A minibinder against the UPF0102 protein AUJ70_01275

The starting design was an 84-residue minibinder that laid its first helix and the preceding loop against the UPF0102 protein AUJ70_01275, from unclassified Candidatus Omnitrophota. Every structure and binding outcome described here was computed rather than measured.

Target sequence: MTFARIDSGKRGENTAVSYLKKQGYKIIERNYKTKLGEIDIIADYKGCICFVEVRARNNQAFGLPEETILKKKQLQVSKAALAYIKRYKLEDKSCRFDVVSIKGVDSPDPEIKLIKNAFDLDSRYKY

Starting binder sequence: SAFFFPFNFERMKNLSGNLILSIIKVIMLYSRGKKERARRLIRRLSPEERRELREYLEAELEEYERIGEREYADRVRELLRMAQ

The predicted pose of the binder on its target:
């Protein structure tokens, strides 16, 4: 792992944290890791525990195959979310998955998109 | 004293993330003996979410019956009754 790659990953996460704070999120934990999966950011938004995945790119790679990538990420993040909910006994808390997408993460003006209730397979089924 | 159901994440892979979290919480509450809280969470699900929970549980029941896991099957039947 090169120093430049580590800095880009941290810059993307730092950008996401700053953005989430501006959107009213309270950051609880970063880089929560388990044997079966990991969560980039865990935050509270108006009493809801949000498990946040950060996707940071320097190019225009918001393209396909987003559905396949989301399913694999959903399984990974869900396993880590189970571990977190179990460890802190959060069965009674509202929880959701969010995604922060960052385009141009190393540019002076990155494009940031927050996707609340991410990992939905069909937008007609709002939760 | 908790009885833990195994989670079948492969069976969940096509469900919405919010429903996956709800299934996790229902099963964890039930497994920890908090049946009334599990029942209340199930009642807050939309009719569509509750139907998808039943489909998940029905598939799990079929598997437990096939492999002879009677205790797990009985507990899935109880959860199915809650999700009616």
């Amino acid at each position: 792992m090169t120093f430049a790659r580590i800095d880009s990953g941290k810059r993307g996460e730092n950008t996401a944290v700053s953005y989430l704070k501006k959107q009213g999120y309270k950051i609880i934990e970063r880089n929560y890791k388990t044997k079966l999966g990991e969560i980039d950011i865990i935050a509270d938004y108006k009493g809801c525990i949000c498990f946040v995945e950060v996707r940071a790119r320097n190019n225009q790679a918001f393209g396909l195959p987003e559905e396949t990538i989301l399913k694999k990420k959903q399984l990974q993040v869900s396993k880590a979310a189970l571990a977190y909910i179990k460890r802190y006994k959060l069965e009674d808390k509202s929880c959701r998955f969010d995604v922060v997408s960052i385009k141009g993460v190393d540019s002076p003006d990155p494009e940031i998109k927050l996707i609340k209730n991410a990992f939905d397979l069909d937008s007609r089924y709002k939760y | 004293s908790a009885f833990f159901f195994p989670f079948n994440f492969e069976r969940m892979k096509n469900l919405s993330g919010n429903l996956i979290l709800s299934i996790i919480k229902v099963i964890m509450l039930y497994s920890r003996g908090k049946k009334e809280r599990a029942r209340r969470l199930i009642r807050r699900l939309s009719p569509e979410e509750r139907r998808e929970l039943r489909e998940y549980l029905e598939a799990e029941l079929e598997e437990y019956e096939r492999i002879g896991e009677r205790e797990y099957a009985d507990r899935v039947r109880e959860l199915l009754r809650m999700a009616q």

The binder's Phe7, Phe9, Ile24 and Met28 gathered around Leu82 on a target helix, while its Leu21 lay against the target's strand residues Phe51, Cys95, Arg96 and Phe97. Beside this largely hydrophobic centre, the binder's Lys25, Arg32 and Arg37 met a target loop carrying the acidic Glu91 and Asp92. Each new design was made from the best one so far, called the baseline, and compared with it.

The first design combined N14M and R37S. In the binder's loop, Asn14 had hydrogen-bonded to target Lys71, and in its second helix, Arg37 had formed a salt bridge with target Asp92. The pair was predicted to impair binding, and the binder could not be placed reliably. Neither replacement could supply the original polar interaction, so either loss may have mattered.

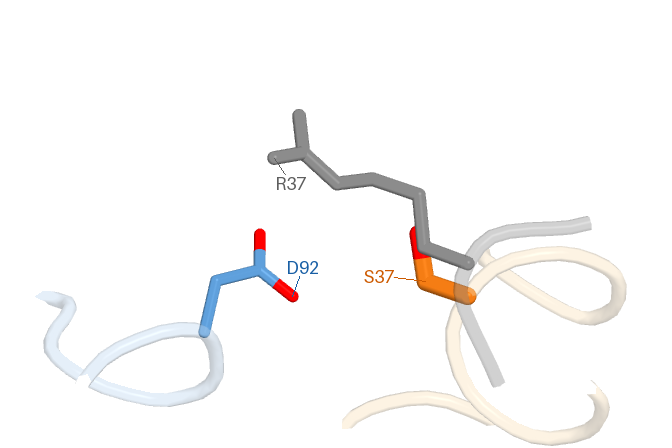
R37S is shown near target Asp92, with the old side chain in gray, the new one in orange and the target in blue. These views use one predicted model apiece and draw its polar contacts as dashes; some don't hold up in repeat predictions, and the text doesn't count them.

The next changes were R11H, at a loop position with no steady target contact, and M28L, in the first helix, where methionine had touched target Leu82, Ile85, Lys86 and Glu91. This design was predicted to improve binding greatly and became the baseline. Leu28 kept those neighbours except Ile85, while binder Lys25 gained contact with target Cys95. Leucine, being less flexible than methionine, may have fitted the patch at lower cost, although its effect was not separated from that of R11H.

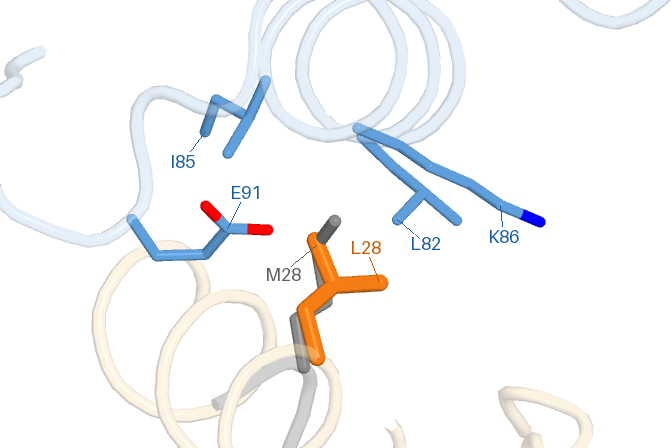
M28L is shown with target Leu82, Ile85, Lys86 and Glu91.

F7I and F9D replaced two aromatic residues in the binder's loop. Both had rested on target Leu82, and Phe9 also on target Ser78 and Lys79. Predicted binding was severely impaired, and no dependable arrangement of the complex emerged. Burying an aspartate beside leucine would plausibly be costly, though the loss of the ring at position 7 may have contributed.

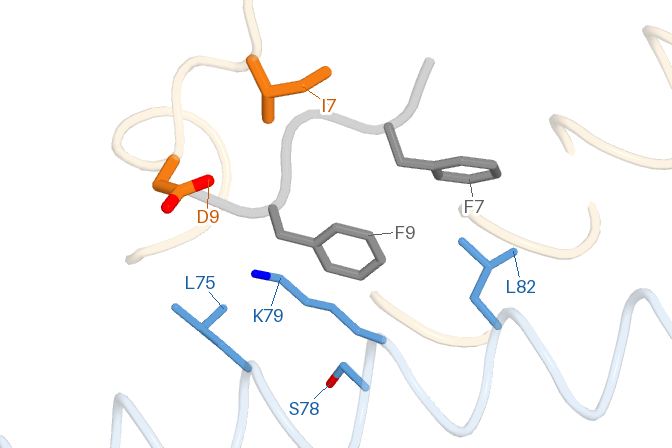
F9D and F7I are overlaid on the baseline pose beside target Leu75, Ser78, Lys79 and Leu82.

I24F and R32E both fell in the first helix. Ile24 had touched target Leu82 and Ile85. Arg32 had hydrogen-bonded to the target's Lys86 backbone, leaned on its Lys89 and formed a salt bridge with its Glu91. The changes were predicted to impair binding sharply. The binder's position became uncertain, but a ring could have crowded the hydrophobic centre, and the reversed charge could have repelled target Glu91.

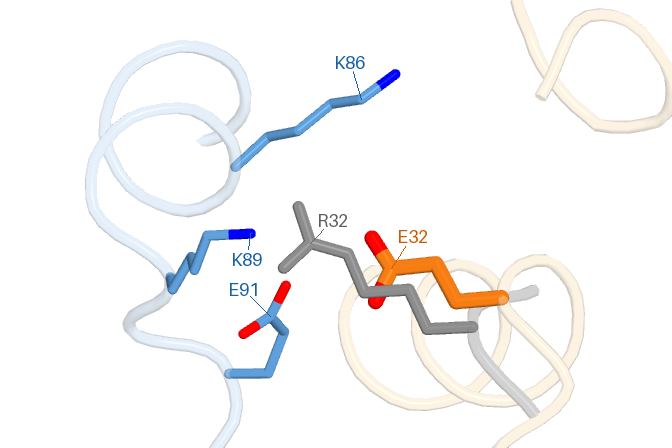
R32E is shown with target Lys86, Lys89 and Glu91.

Another design paired K25Y with L29I in the same helix. Lys25 had lain against target Glu91 and Cys95 and hydrogen-bonded to the backbone of target Lys93, while Leu29 had touched Glu91. A large impairment of binding was predicted, with no trustworthy placement. Tyrosine removed a positive charge beside an acidic loop, and isoleucine suits a helix somewhat less well than leucine, so both were possible causes.

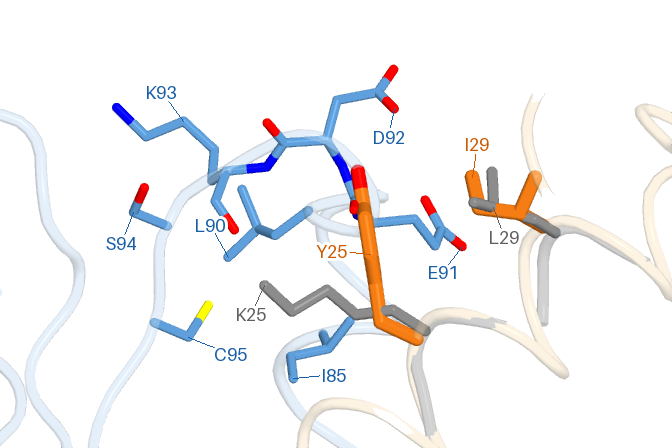
K25Y and L29I are overlaid on the baseline pose near target residues including Glu91, Asp92, Lys93 and Cys95.

R32V and E49D changed the arginine that met target Lys86, Lys89 and Glu91, along with a third-helix residue that had no steady target contact. They were predicted to impair binding. Val32 only grazed target Glu91, and Asp49 stayed out of the interface. Binder Lys34 gained a salt bridge to target Asp92, but the backbone hydrogen bonds from binder Gly17 and Asn18 to target Asp120 disappeared. Valine probably lacked the reach and charge useful at this edge.

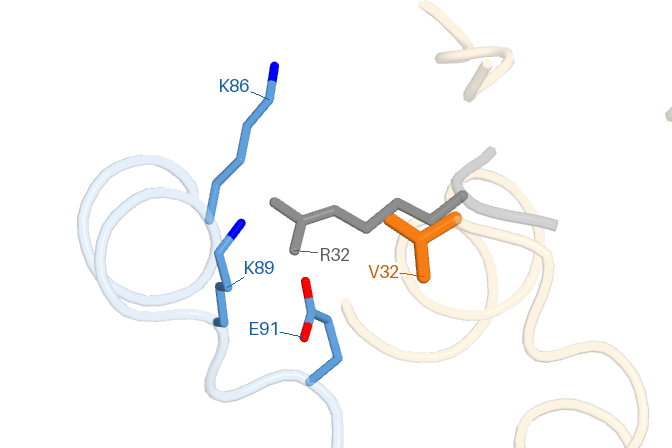
R32V is shown with target Lys86, Lys89 and Glu91.

I20Q and K25R followed in the first helix, where Ile20 had just brushed target Ser78 and Lys25 had engaged target Glu91, Lys93 and Cys95. Modelled binding was impaired. Gln20 hydrogen-bonded to target Ser78, and Arg25 to the backbones of target Glu91 and Lys93. However, binder Leu28 lost target Leu82, and the binder's backbone bonds to target Asp120 were gone. The new polar contacts may have come at the expense of the surrounding fit.

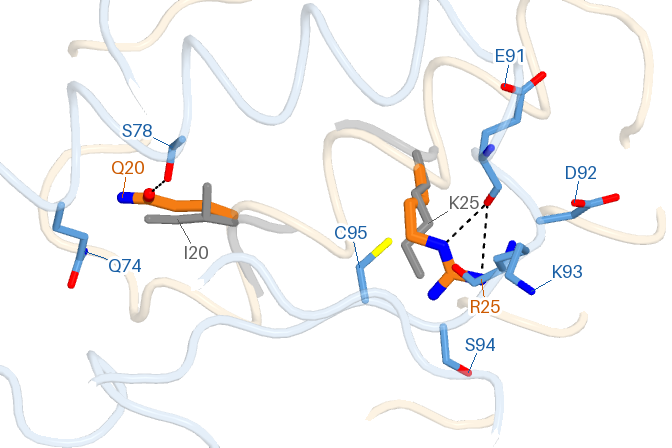
K25R and I20Q are shown with target residues including Ser78, Glu91, Lys93 and Cys95.

K13T and I24T put threonine in place of a loop lysine that touched target Leu75 and the helical isoleucine that touched target Leu82 and Ile85. This was predicted to impair binding heavily. Thr13 still reached Leu75, but Thr24 retained only Leu82, and the backbone bonds to target Asp120 were again lost. A smaller, polar residue at position 24 probably covered the hydrophobic patch poorly, though K13T could have shared the cost.

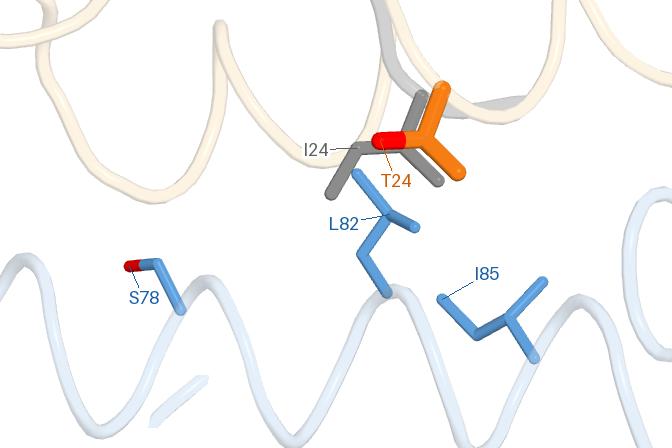
I24T is shown with target Ser78, Leu82 and Ile85.

K13D and L29E introduced acids where the binder had contacted target Leu75 and Glu91, respectively. They were predicted to impair binding greatly, leaving the bound arrangement unresolved. Glu29 would have faced a like charge, and Asp13 lacked the long hydrocarbon stem that lysine could lay against leucine.

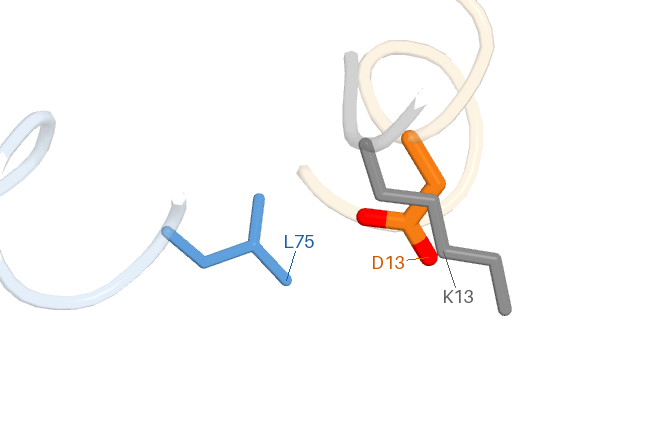
K13D is overlaid on the baseline pose beside target Leu75.

S16D was then combined with R32E. The loop residue Ser16 had made glancing contact with target Phe119 and Asp120, and Arg32 had paired with target Glu91. The predicted impairment was again large. Asp16 sat against target Asp120, Glu32 lay near target Glu91, and the hydrogen bonds from binder Gly17 and Asn18 to Asp120 vanished. Repulsion at both acidic sites was the likely explanation.

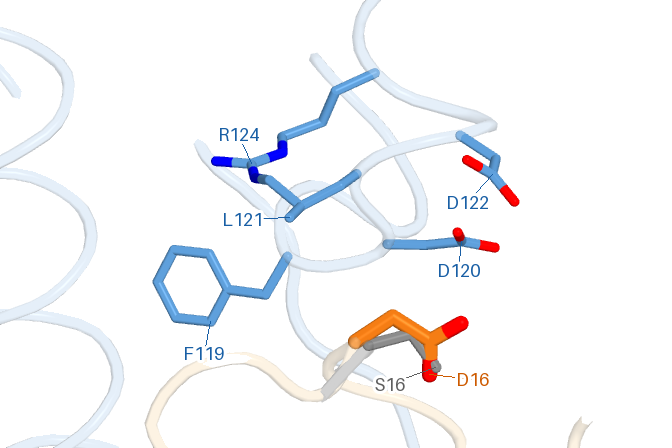
S16D is shown with target Phe119, Asp120, Leu121, Asp122 and Arg124.

F7M and N18E altered a loop contact with target Leu82 and the asparagine near the start of the first helix, which had bonded to target Asp120 through both backbone and side chain. The design was predicted to impair binding severely, and its contacts could not be assigned with confidence. Glutamate may have repelled Asp120, while methionine may have replaced the aromatic ring imperfectly.

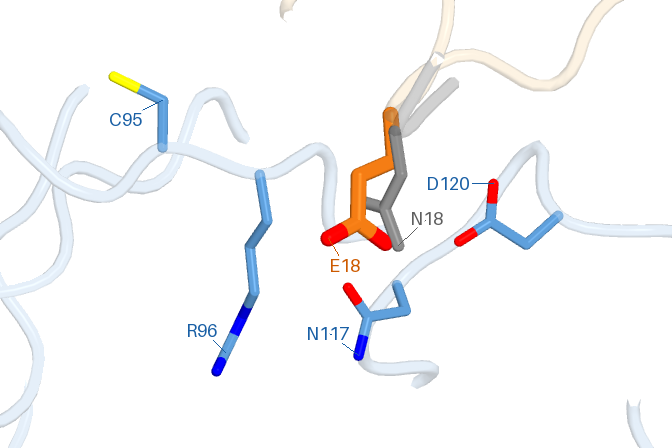
N18E is overlaid on the baseline pose beside target Cys95, Arg96, Asn117 and Asp120.

In the design carrying H11N and L29F, the old loop histidine had no lasting target contact, and the old leucine had touched target Glu91. The changes were predicted to impair binding. Asn11 likewise found no partner, and Phe29 spread across target Glu91 and Asp92, while binder Asn18 lost its backbone bond to target Asp120. The larger ring may have shielded the acids from water without offering a compensating charge.

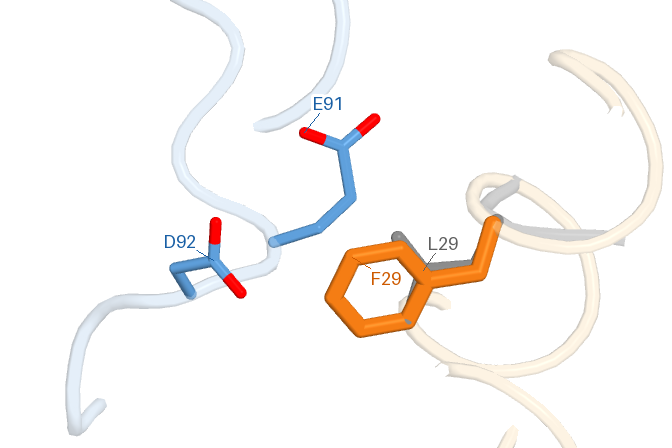
L29F is shown with target Glu91 and Asp92.

N14E and S16R both lay in the loop, where Asn14 had bonded to target Lys71 and Ser16 had skimmed target Phe119 and Asp120. Predicted binding was essentially unchanged, and the baseline was retained. Glu14 made no steady contact, whereas Arg16 rested against target Asp120. A loss and a gain may have cancelled, or neither may have mattered much.

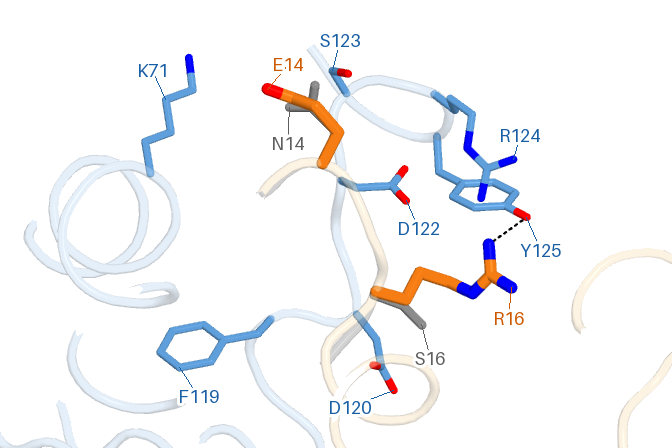
S16R and N14E are shown with target residues including Lys71, Phe119 and Asp120.

F7Y and L15Y placed two tyrosines in the loop. Phe7 had touched target Leu82, and Leu15 had no steady contact in the baseline. Binding was predicted to stay about the same, so the pair was not adopted. Tyr7 preserved the Leu82 contact, as might be expected of a similar ring, and the Tyr15 backbone hydrogen-bonded to target Gln74. Lost packing elsewhere, including that of binder Arg32 against target Lys89, may have offset any gain.

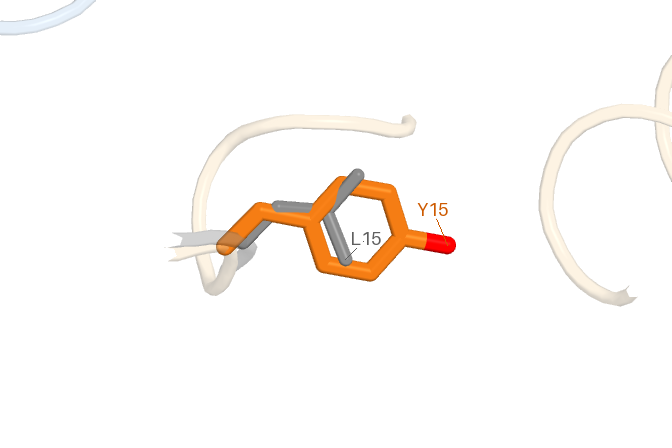
L15Y is shown in the design containing F7Y, with no target residue close enough to be drawn.

L15Y was next paired with L29S, joining the change at the uncontacted loop position to replacement of the leucine beside target Glu91. This design was predicted to improve binding and became the baseline. The Tyr15 backbone again bonded to target Gln74. Ser29 scarcely met Glu91, which now formed a salt bridge with binder Arg37, and binder Asn18 traded its backbone bond to target Asp120 for a hydrogen bond to target Asn117. The small serine may have opened room for the arginine, although neither change was tested alone.

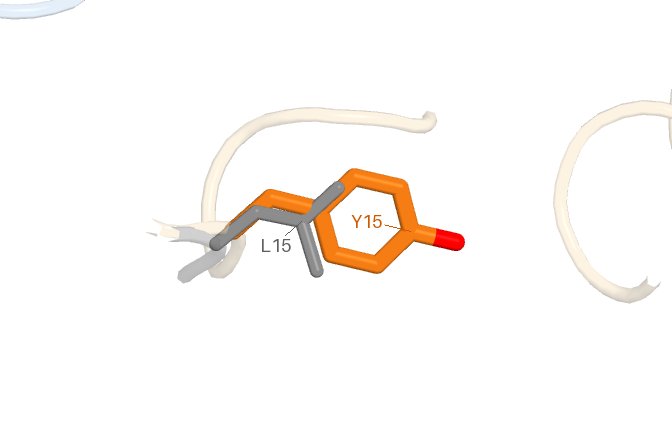
L15Y is shown in the design containing L29S, with no target residue close enough to be drawn.

N18S and L80I changed the asparagine now bonded to target Asn117 and a fourth-helix leucine with no steady target contact. Predicted binding improved, and both changes were carried forward. Ser18 hydrogen-bonded to target Asp120 through backbone and side chain, while Ile80 remained outside the interface. A short hydroxyl side chain seemed well suited to holding a carboxylate near the exposed amides at the start of a helix, but an indirect effect of L80I could not be excluded.

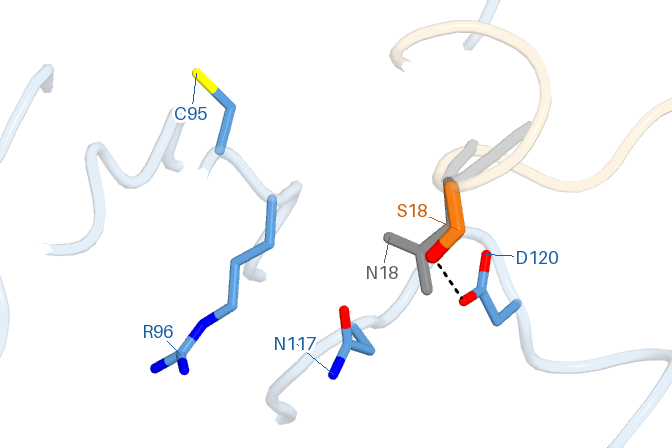
N18S is shown with target Cys95, Arg96, Asn117 and Asp120.

N14P and S18L replaced the binder's hydrogen-bonding partners for target Lys71 and Asp120. They were predicted to impair binding greatly. The binder shifted, with Pro14 only brushing target Lys71, Gln74 and Tyr127, and Leu18 making faint contact with target Cys95, Arg96 and Asn117. Binder Lys13 lost target Leu75, and binder Gly17 lost its bond to Asp120. Leucine could not replace the serine hydroxyl, and proline may have constrained the loop unfavorably.

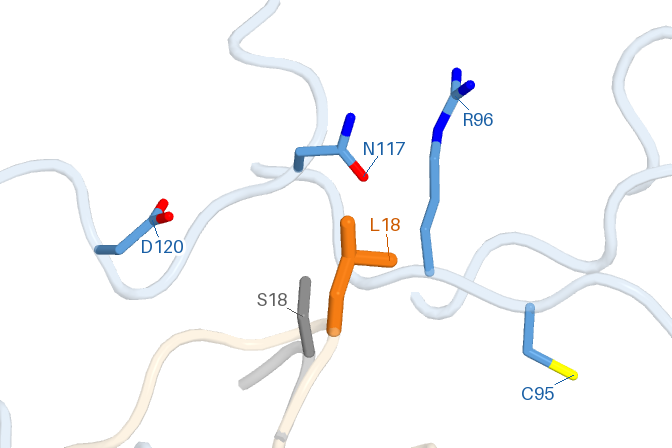
S18L is shown with target Cys95, Arg96, Asn117 and Asp120.

The best design overall carried R11H, L15Y, N18S, M28L, L29S and L80I. Together these changes were predicted to improve binding greatly over the start, and the interface was modelled with confidence.

Final binder sequence: SAFFFPFNFEHMKNYSGSLILSIIKVILSYSRGKKERARRLIRRLSPEERRELREYLEAELEEYERIGEREYADRVRELIRMAQ

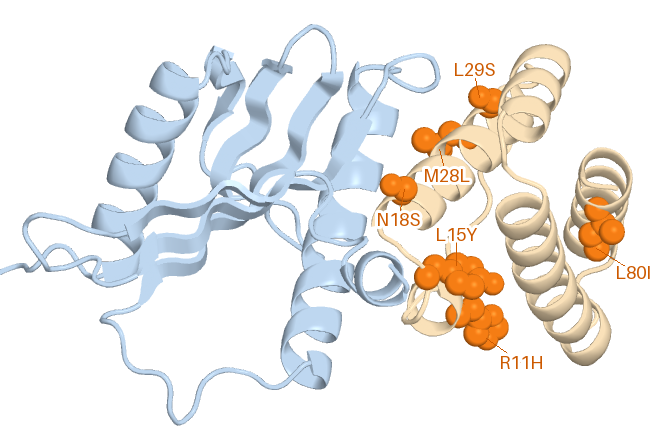
The final complex is shown with the target in pale blue, the binder in pale orange and the side chains that differ from the start as orange spheres.

The predictions favored a hydrophobic centre, with binder Phe7, Phe9, Ile24 and Leu28 surrounding target Leu82, and binder Leu21, which was never varied, covering the target's strands. Tyrosine appeared tolerable at position 7. Facing target Glu91 and Asp92, the preferred binder offered positive Lys25, Arg32, Arg37 and Arg40, with a small serine at position 29. Target Asp120 was held by binder Ser18 and the Gly17 backbone, and target Gln74 by the binder's Tyr15 backbone.

Because changes came in pairs, these preferences remained inferences. The predictions disfavored designs with acids at binder positions 9, 13, 16, 18, 29 or 32, aromatic rings at 24, 25 or 29, threonine at 24, or leucine at 18. They favored keeping the hydrophobic fit intact while meeting the target's acids with positive charges or small hydrogen-bond donors.